The target was an acylphosphatase from Gammaproteobacteria, or possibly one domain of it.

Target sequence: MKKIQVKVNGKVQGVWFRQSTKQVAQELGIVGYAHNLPDSSVDVVAIGEEESIRQLIHFLEKGPELALVTGITISDYHGAGFTSFTTD

Starting antibody Fv, numbered sequentially along each chain: VH: EVQLVQSGAEVKKPGESLKISCKGSGYKFIRYDMGWVRQMPGKGLEWMGVIQTVTLEARYSPSFQGQVTISADKSISTAYLQWSSLKASDTAMYYCARQKLLWTTNGLDKGLDVWGKGTTVTVSS VL: QSVLTQPPSASGTPGQRVTISCSGSSSNIGRGGVYWYQQLPGTAPKLFIYRNNERPSGVPDRFSGSKSGTSASLAISGLRSEDEADYYCAAWDGSLDELVFGTGTKVTVL

Co-folded model of the target and the binder:
């Protein structure tokens, strides 16, 4: 199991980003969350099988059609576990 | 045991449509992207584009943008390459190949790890 | 379409060492890993080297790869008749957001 936290920068709020991330994560069997941050970025925590996590990261690099991702920052996640993937 | 099984050889005339297929087995289809590579007779390998299988979003090399359609059906683990109107210059071998993602300090690195055996497409009068 | 530069051919006798160069740019080879593919006559390409110098299971250790700056090299030591094939390098180009193949090298065993 791989545990990561991703900060997604760009035009990523109000463009269906969190919901699209949730849909991709659910199909891949990934648990965690996608939350809007006050600085207009999105915070993603993802726990899942390594290849699934790589595929989610690949999605996050571009996001849905209306999003404009300018960068992502990936770190290890050390917090509590999850039973599902949620959005705020 | 990972295999990509491509549809059989095609002989077509200019102007005809064509859709060829690539079925993945031995792995979870949505965990890997699927690329398409053209090899014209006696020539090298040309990357045509890739489909992200989990989202069904395709990306194309500029040389192939608007020339072909890349698609997939997740329910049967199958990717497709499609022409609406074939030209004689489309005569080539077409490979599907699974894209493997690797994490590096510079971001995701991407390469093709498993290849189908190819589909020969011949377009002639 | 962008392309990595390889010599068109290389040759050797059985037992010799043959090297194949691959020249790219800072946005591809200089940025990430280099992949090498062997294509035997009439067959699909097969991955022989990834991440510059790593071999998938089943690839003989007489195949080795290296990278320096924007250039890469594939070496075949102890050349055998079954190594006669076309060899292609490849790298992901971060500026173009596409996979770029080399021009290909035909290796002949004399």
């Amino acid at each position: 199991m791989k545990k990561i936290q991703v900060k997604v920068n760009g035009k990523v709020q109000g463009v269906w980003f969190r919901q699209s991330t949730k849909q991709v994560a659910q199909e891949l069997g990934i648990v965690g969350y996608a939350h809007n941050l006050p600085d207009s970025s999105v915070d993603v925590v993802a726990i899942g099988e390594e290849e699934s996590i790589r595929q989610l990261i690949h999605f996050l690099e571009k996001g849905p059609e209306l999003a404009l991702v300018t960068g992502i920052t990936i770190s290890d996640y050390h917090g509590a576990g999850f039973t599902s993937f949620t959005t705020d | 045991e990972v295999q990509l099984v491509q549809s059989g050889a095609e002989v077509k005339k200019p102007g005809e449509s064509l859709k060829i297929s690539c079925k993945g087995s031995g792995y979870k289809f949505i965990r890997y992207d699927m690329g398409w590579v053209r090899q014209m007779p006696g020539k090298g390998l040309e990357w045509m584009g890739v489909i992200q299988t989990v989202t069904l979003e395709a990306r194309y090399s500029p040389s192939f943008q608007g020339q072909v359609t890349i698609s997939a059906d997740k329910s049967i683990s199958t990717a497709y390459l499609q022409w609406s109107s074939l030209k004689a210059s489309d005569t080539a071998m077409y490979y599907c190949a699974r894209q493997k993602l690797l994490w590096t300090t510079n971001g995701l690195d991407k390469g093709l790890d498993v290849w189908g055996k190819g589909t020969t497409v011949t377009v002639s009068s | 379409q962008s392309v990595l530069t390889q010599p068109p051919s290389a040759s050797g006798t059985p037992g010799q060492r043959v090297t194949i160069s691959c020249s790219g740019s800072s946005s591809n080879i200089g940025r990430g890993g280099v992949y090498w593919y062997q294509q035997l006559p009439g067959t699909a390409p097969k991955l022989f080297i990834y991440r510059n110098n790593e071999r998938p299971s089943g690839v003989p250790d007489r195949f080795s790869g290296s990278k320096s700056g924007t250039s890469a090299s594939l070496a075949i030591s102890g050349l055998r008749s079954e190594d006669e094939a076309d060899y292609y390098c490849a790298a992901w180009d971060g500026s173009l957001d596409e996979l770029v193949f080399g021009t290909g090298t035909k290796v002949t065993v004399l």

Every structure here was modeled, and every outcome is a prediction drawn from those models rather than a measurement.

The first variant, heavy L108G, ranked lower than the starting design. In CDR-H3, the leucine had lain against target I57, H58 and E61, whereas glycine only grazed E61. Heavy R31 also lost its salt bridge to target E49. Removing the side chain probably left this stretch of target helix uncovered, and the starting design remained the running best.

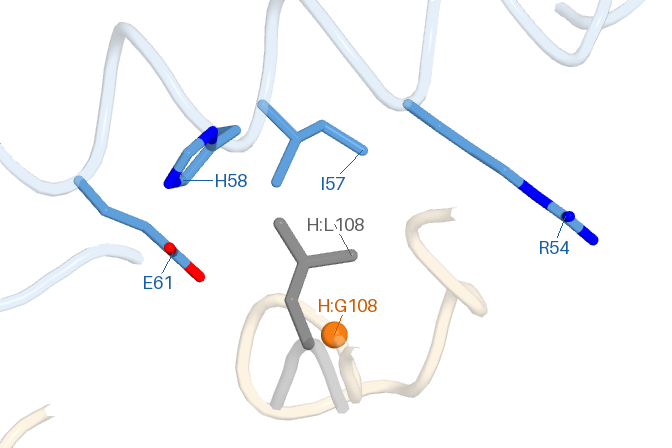
Heavy L108G beside target R54, I57, H58 and E61, with the old side chain in gray, the new one in orange and target residues in blue. Throughout, dashed lines are the polar contacts of just the one model drawn; the text follows the consensus of the predictions, so the two can differ.

Heavy Q52L + R59Y, both in CDR-H2, ranked higher and became the running best. The glutamine had rested on target F59, and the leucine settled against target H58. The arginine had found no lasting partner, but tyrosine packed against target K62, whose positive charge would suit a neutral ring better than another cation. Heavy T53 gained a hydrogen bond to target Q55, and heavy W103 reached target I4 and E50. Either mutation, or both, could have supplied the gain.

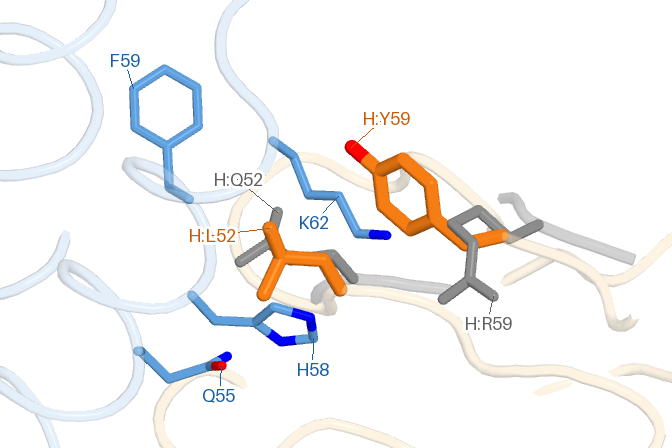
Heavy Q52L + R59Y with target Q55, H58, F59 and K62.

With heavy D33Q + G107M, the ranking fell far below the running best. In CDR-H1, glutamine kept the aspartate's hydrogen bonds to target Q55 and H58 and added packing on H58. In CDR-H3, glycine had brushed target E61, I72 and I74, while methionine made no persistent contact. Heavy R31 lost its packing on target E51, and heavy W103 drew away from target E50 and I53. Added bulk at either site may have displaced the loops.

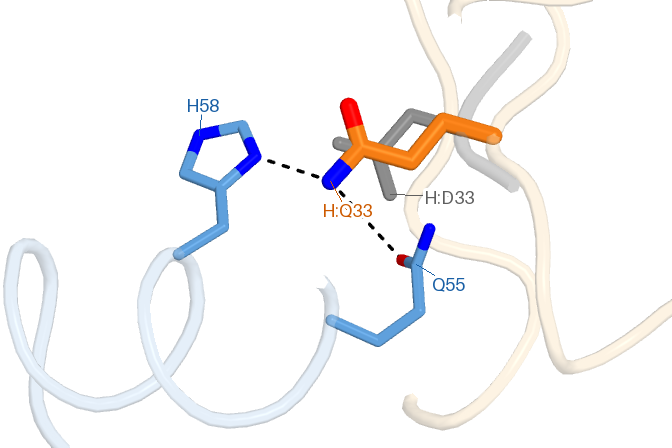
Heavy D33Q with target Q55 and H58.

Heavy D33S ranked higher and was carried forward. Serine kept the hydrogen bond to target Q55 but not the one to H58. Heavy L52 now packed on Q55 as well, and heavy K100 formed a salt bridge with target E51. Against this, heavy W103 left target I4 and E50, and heavy T105 lost a backbone hydrogen bond to target I74. A small, neutral hydroxyl plausibly satisfied Q55 without the cost of burying a charge.

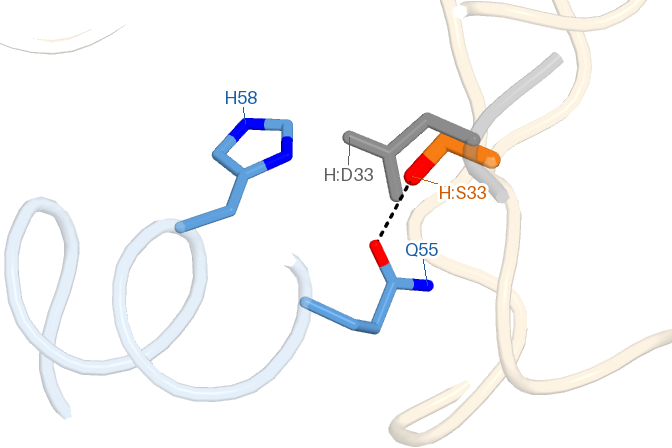
Heavy D33S with target Q55 and H58.

Heavy L52V lowered the ranking. Leucine in the running best spanned target Q55, H58 and F59, but valine reached only H58. Heavy S33 gained a hydrogen bond to H58, while the salt bridge between heavy K100 and target E51 disappeared. Valine is also hydrophobic, so the likely shortfall was reach, as it is shorter and branches nearer the backbone.

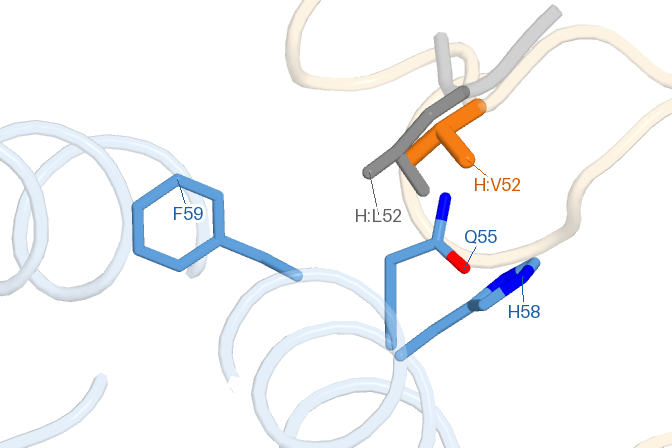
Heavy L52V with target Q55, H58 and F59.

The variant carrying heavy S33L ranked far lower. Serine had hydrogen-bonded to target Q55, but with leucine the complex could not be modeled reliably, so no new contacts could be read. A bulky side chain unable to form hydrogen bonds would be expected to fit poorly beside the polar groups of target Q55 and H58.

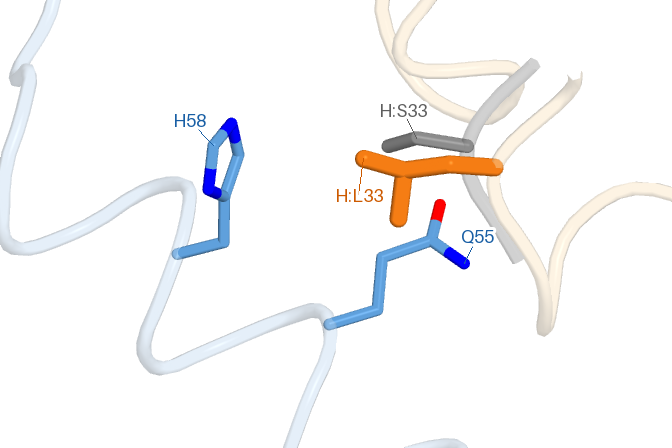
Heavy S33L with target Q55 and H58.

Heavy L52G dropped the design far down the ranking. The leucine's packing on target Q55, H58 and F59 vanished without replacement, and heavy V54 also lost its hold on Q55. Together with the valine result, this suggested that the site needed filling, and that emptying it loosened neighboring parts of CDR-H2.

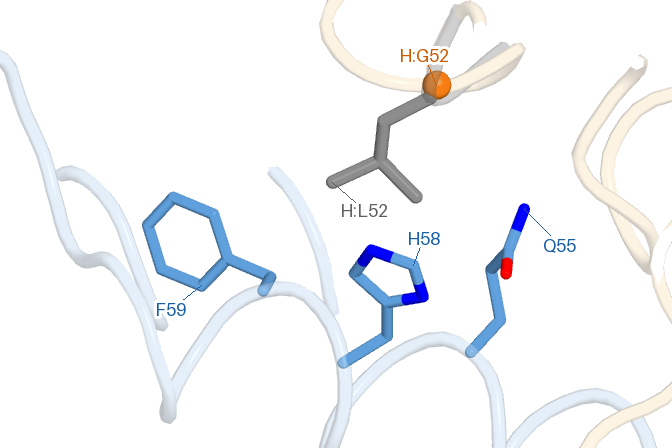
Heavy L52G with target Q55, H58 and F59.

Heavy L52Y ranked far below the running best. Tyrosine hydrogen-bonded to target H58 and packed on H58 and K62, but gave up the leucine's contacts with Q55 and F59. Heavy T53 also lost its hydrogen bond to Q55. The ring was probably too large for the space leucine occupied, and its new contacts did not make up for those it lost.

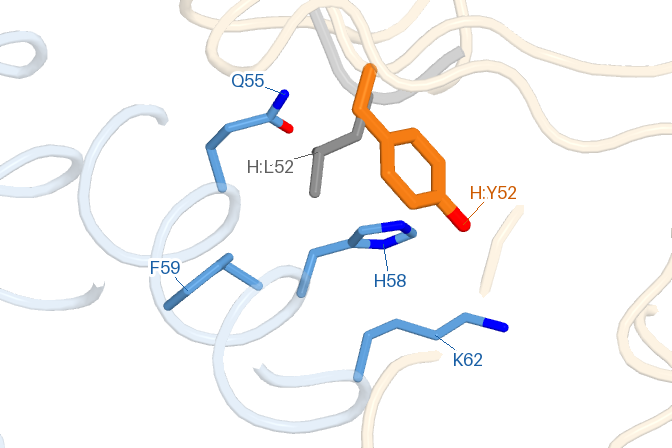
Heavy L52Y with target Q55, H58, F59 and K62.

A lower ranking followed heavy S33D + T55W. Aspartate bonded to target H58 as well as Q55. In CDR-H2, where threonine had touched only target F59, tryptophan spread across target S20, V24, F59 and P64. Heavy R31 lost its packing on target E49, and heavy K100 its salt bridge to E51. Because this variant undid the favorable serine mutation, the tryptophan could not be judged separately; its broader footprint simply did not rescue the pair.

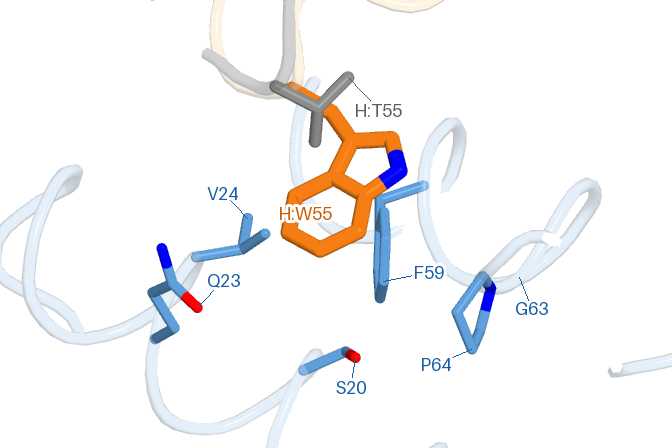
Heavy T55W with target S20, Q23, V24, F59, G63 and P64.

Heavy T53I left the ranking about where it was, and threonine was retained. Its hydrogen bond to target Q55 gave way to a glancing contact. Q55 also lost packing from heavy L52 and V54, and its backbone hydrogen-bond partner switched from heavy I30 to heavy Y32. Heavy K110 gained packing on target H58. These gains may have offset the losses, and the threonine's bond appeared dispensable.

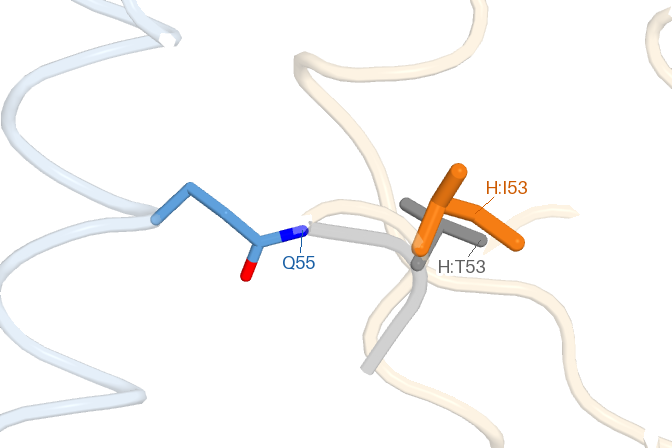
Heavy T53I with target Q55.

Heavy Y32Q ranked level with the running best and was not adopted. The CDR-H1 tyrosine had leaned on target E51, whereas glutamine only skimmed E51 and Q55. Heavy K100 lost its salt bridge to E51, and heavy K110 took up packing on target H58 as heavy L101 released it. The aromatic contact with E51 seemed to contribute little.

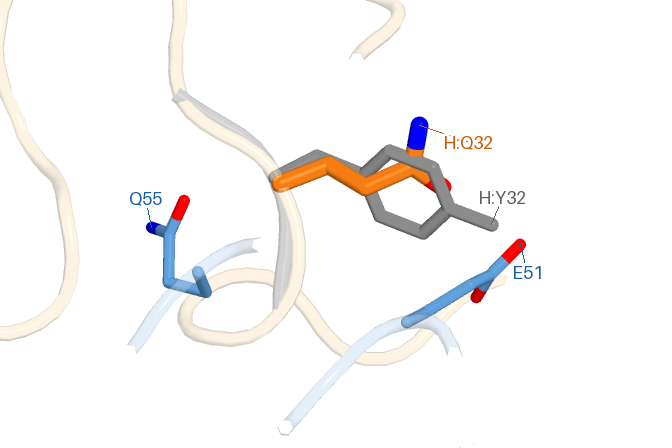
Heavy Y32Q with target E51 and Q55.

For heavy V54A, the ranking was far lower. This CDR-H2 valine had nestled among target V24, E27, L28 and Q55, and alanine retained only L28. Heavy L52 also came away from Q55, and new packing by heavy T55 on target V24 and heavy K110 on H58 did not compensate. The valine's methyl groups most likely filled a partly hydrophobic hollow between target helices.

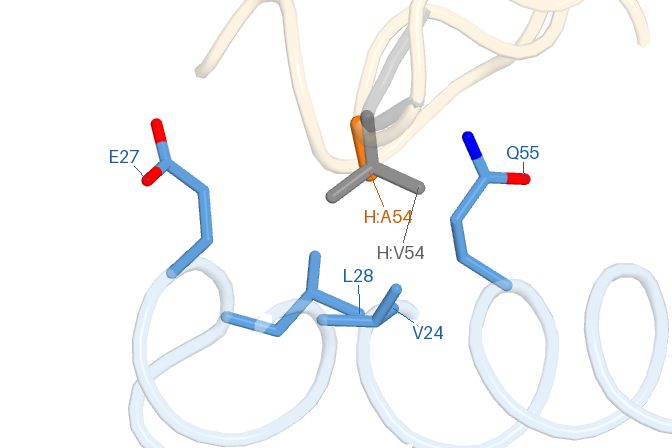
Heavy V54A with target V24, E27, L28 and Q55.

Heavy S33A came out lower in the ranking. Without the hydroxyl, the hydrogen bond to target Q55 was gone, leaving only faint contact with Q55 and H58. Heavy L52 and T53 lost their interactions with Q55 too, although heavy K110 packed on H58. Small size alone was therefore insufficient, and the position appeared to prefer a side chain that was also polar.

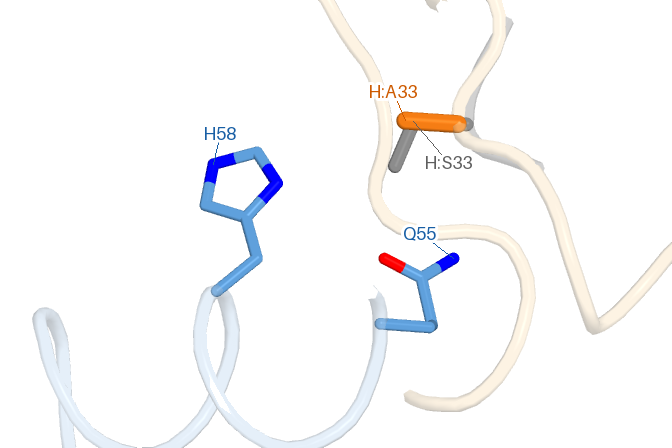
Heavy S33A with target Q55 and H58.

Heavy W103I, in CDR-H3, ranked higher and became the running best. Isoleucine kept the tryptophan's packing on target R54, I57 and I74 while relinquishing K2 and I53. Heavy T105 recovered its backbone hydrogen bond with target I74, and heavy S33 bonded to H58. Heavy K100 lost its salt bridge to target E51 but also escaped the like charge of R54, and heavy L101 left H58. The smaller side chain may have let the loop settle against the target strand while still covering the hydrophobic patch.

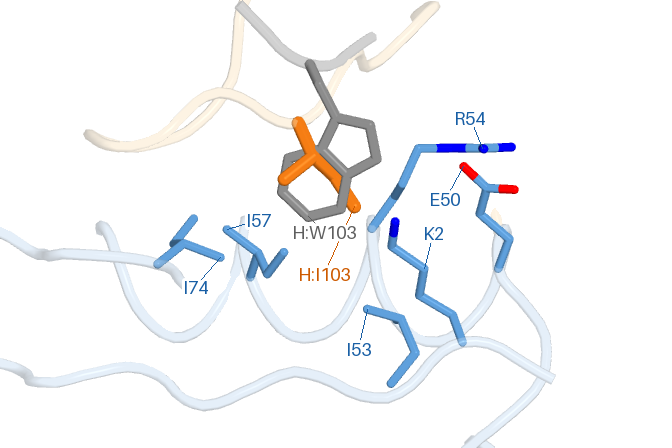
Heavy W103I with target K2, E50, I53, R54, I57 and I74.

Heavy R31N made no appreciable difference to the ranking, so arginine stayed. In CDR-H1, asparagine preserved the packing on target E51 and the hydrogen bond to S52, but could not form the salt bridge to E51. Heavy Q99 gained a hydrogen bond to target H58. The ion pair may have been worth little, as is common where water competes for charged groups.

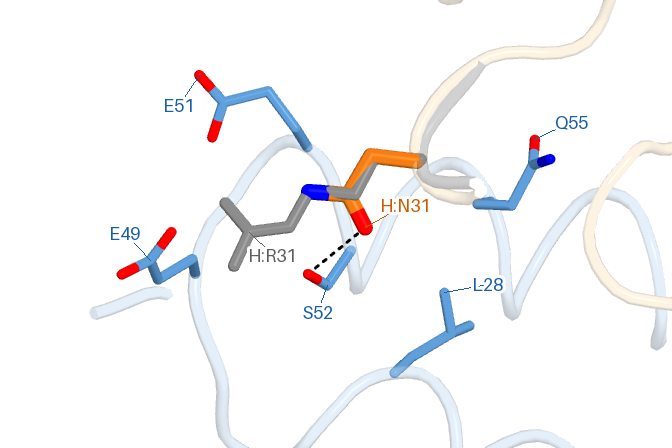
Heavy R31N with target L28, E49, E51, S52 and Q55.

Heavy L108R ranked about the same as the running best, which was kept. Arginine still packed on target I57 and E61, traded H58 for I72, and formed a salt bridge with E61 in place of the backbone hydrogen bond. Heavy L101 gained packing on I57 and H58. However, heavy I103 left target R54, heavy K100 approached that like charge, and heavy T105 lost its bond to target I74. Arginine's long aliphatic stem could plausibly stand in for leucine, with the other changes roughly canceling.

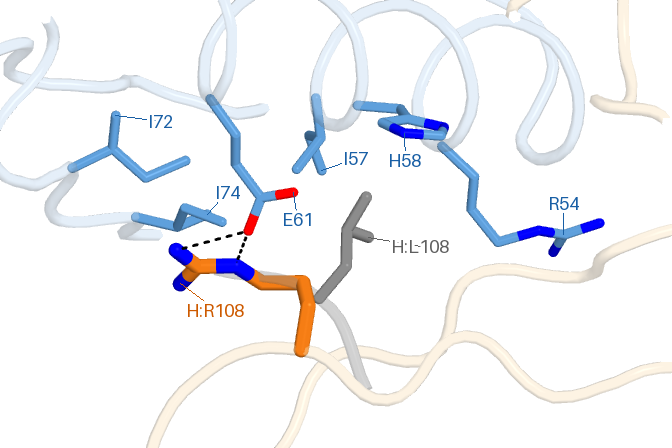
Heavy L108R with target R54, I57, H58, E61, I72 and I74.

Heavy L108E ranked lower. Glutamate kept the backbone hydrogen bond to target E61 but none of the leucine's packing on I57, H58 and E61. Heavy L101 again moved onto I57 and H58, and heavy K100 came close to target R54. Like glycine, glutamate failed to cover the helix, and repulsion from E61 probably added to the cost.

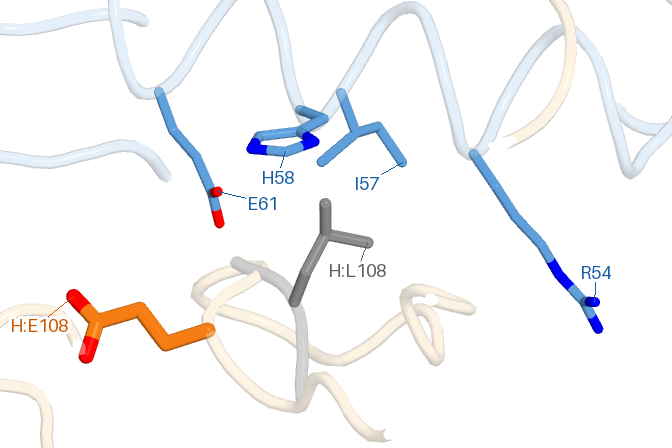
Heavy L108E with target R54, I57, H58 and E61.

With heavy Y59F, the ranking was essentially unchanged, and tyrosine was kept. Phenylalanine lay against target K62 just as tyrosine had. The contact therefore seemed to rest on the aromatic ring, which can pack along a lysine side chain, with little help from the hydroxyl.

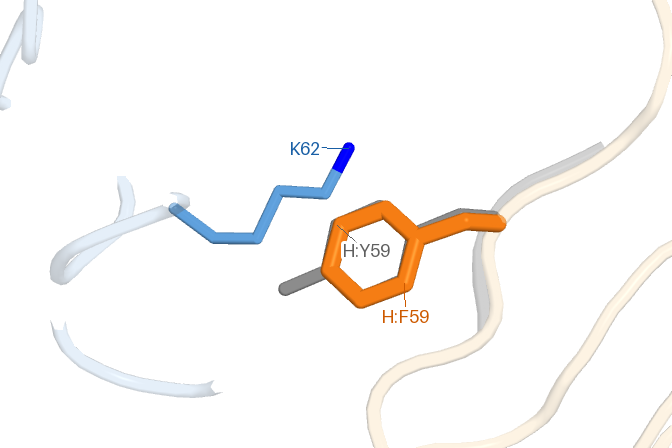
Heavy Y59F with target K62.

The best design overall carried heavy D33S + Q52L + R59Y + W103I, with the light chain unchanged. It ranked far higher than the starting design, and its interface was predicted with confidence.

Final sequence: VH: EVQLVQSGAEVKKPGESLKISCKGSGYKFIRYSMGWVRQMPGKGLEWMGVILTVTLEAYYSPSFQGQVTISADKSISTAYLQWSSLKASDTAMYYCARQKLLITTNGLDKGLDVWGKGTTVTVSS VL: QSVLTQPPSASGTPGQRVTISCSGSSSNIGRGGVYWYQQLPGTAPKLFIYRNNERPSGVPDRFSGSKSGTSASLAISGLRSEDEADYYCAAWDGSLDELVFGTGTKVTVL

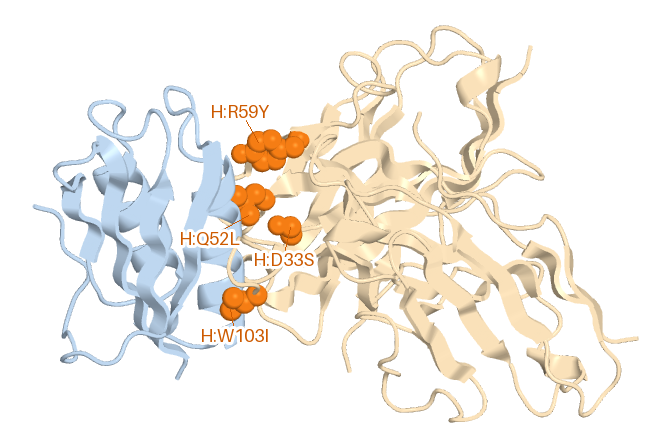
The whole final complex, with the target in pale blue, the binder in pale orange and the side chains that differ from the start as orange spheres.

Against this target, the predictions favored a close fit around the helix bearing Q55, H58 and F59, supplied mainly by the heavy chain. They favored a small, neutral hydrogen-bonding residue at heavy 33, leucine at heavy 52 to span that helix, and valine at heavy 54 to fill the space beside target V24 and L28. In CDR-H3, they preferred isoleucine to tryptophan at heavy 103, against target I57 and I74, and a side chain at heavy 108 able to cover target I57 and E61, whether leucine or arginine.

Either aromatic ring tried at heavy 59 served against target K62, and heavy 31, 32 and 53 each tolerated the substitution tested. Salt bridges from heavy K74 to target E27, heavy K110 to target E61 and light D97 to target K62 were present in the final model, but their value went untested. The predictions disfavored bulk or loss of the polar group at heavy 33, shortening heavy 52 or 54, tyrosine at heavy 52, and glycine or an acidic residue at heavy 108. Throughout, a side chain of suitable size and polarity appeared to matter more than a long list of contacts.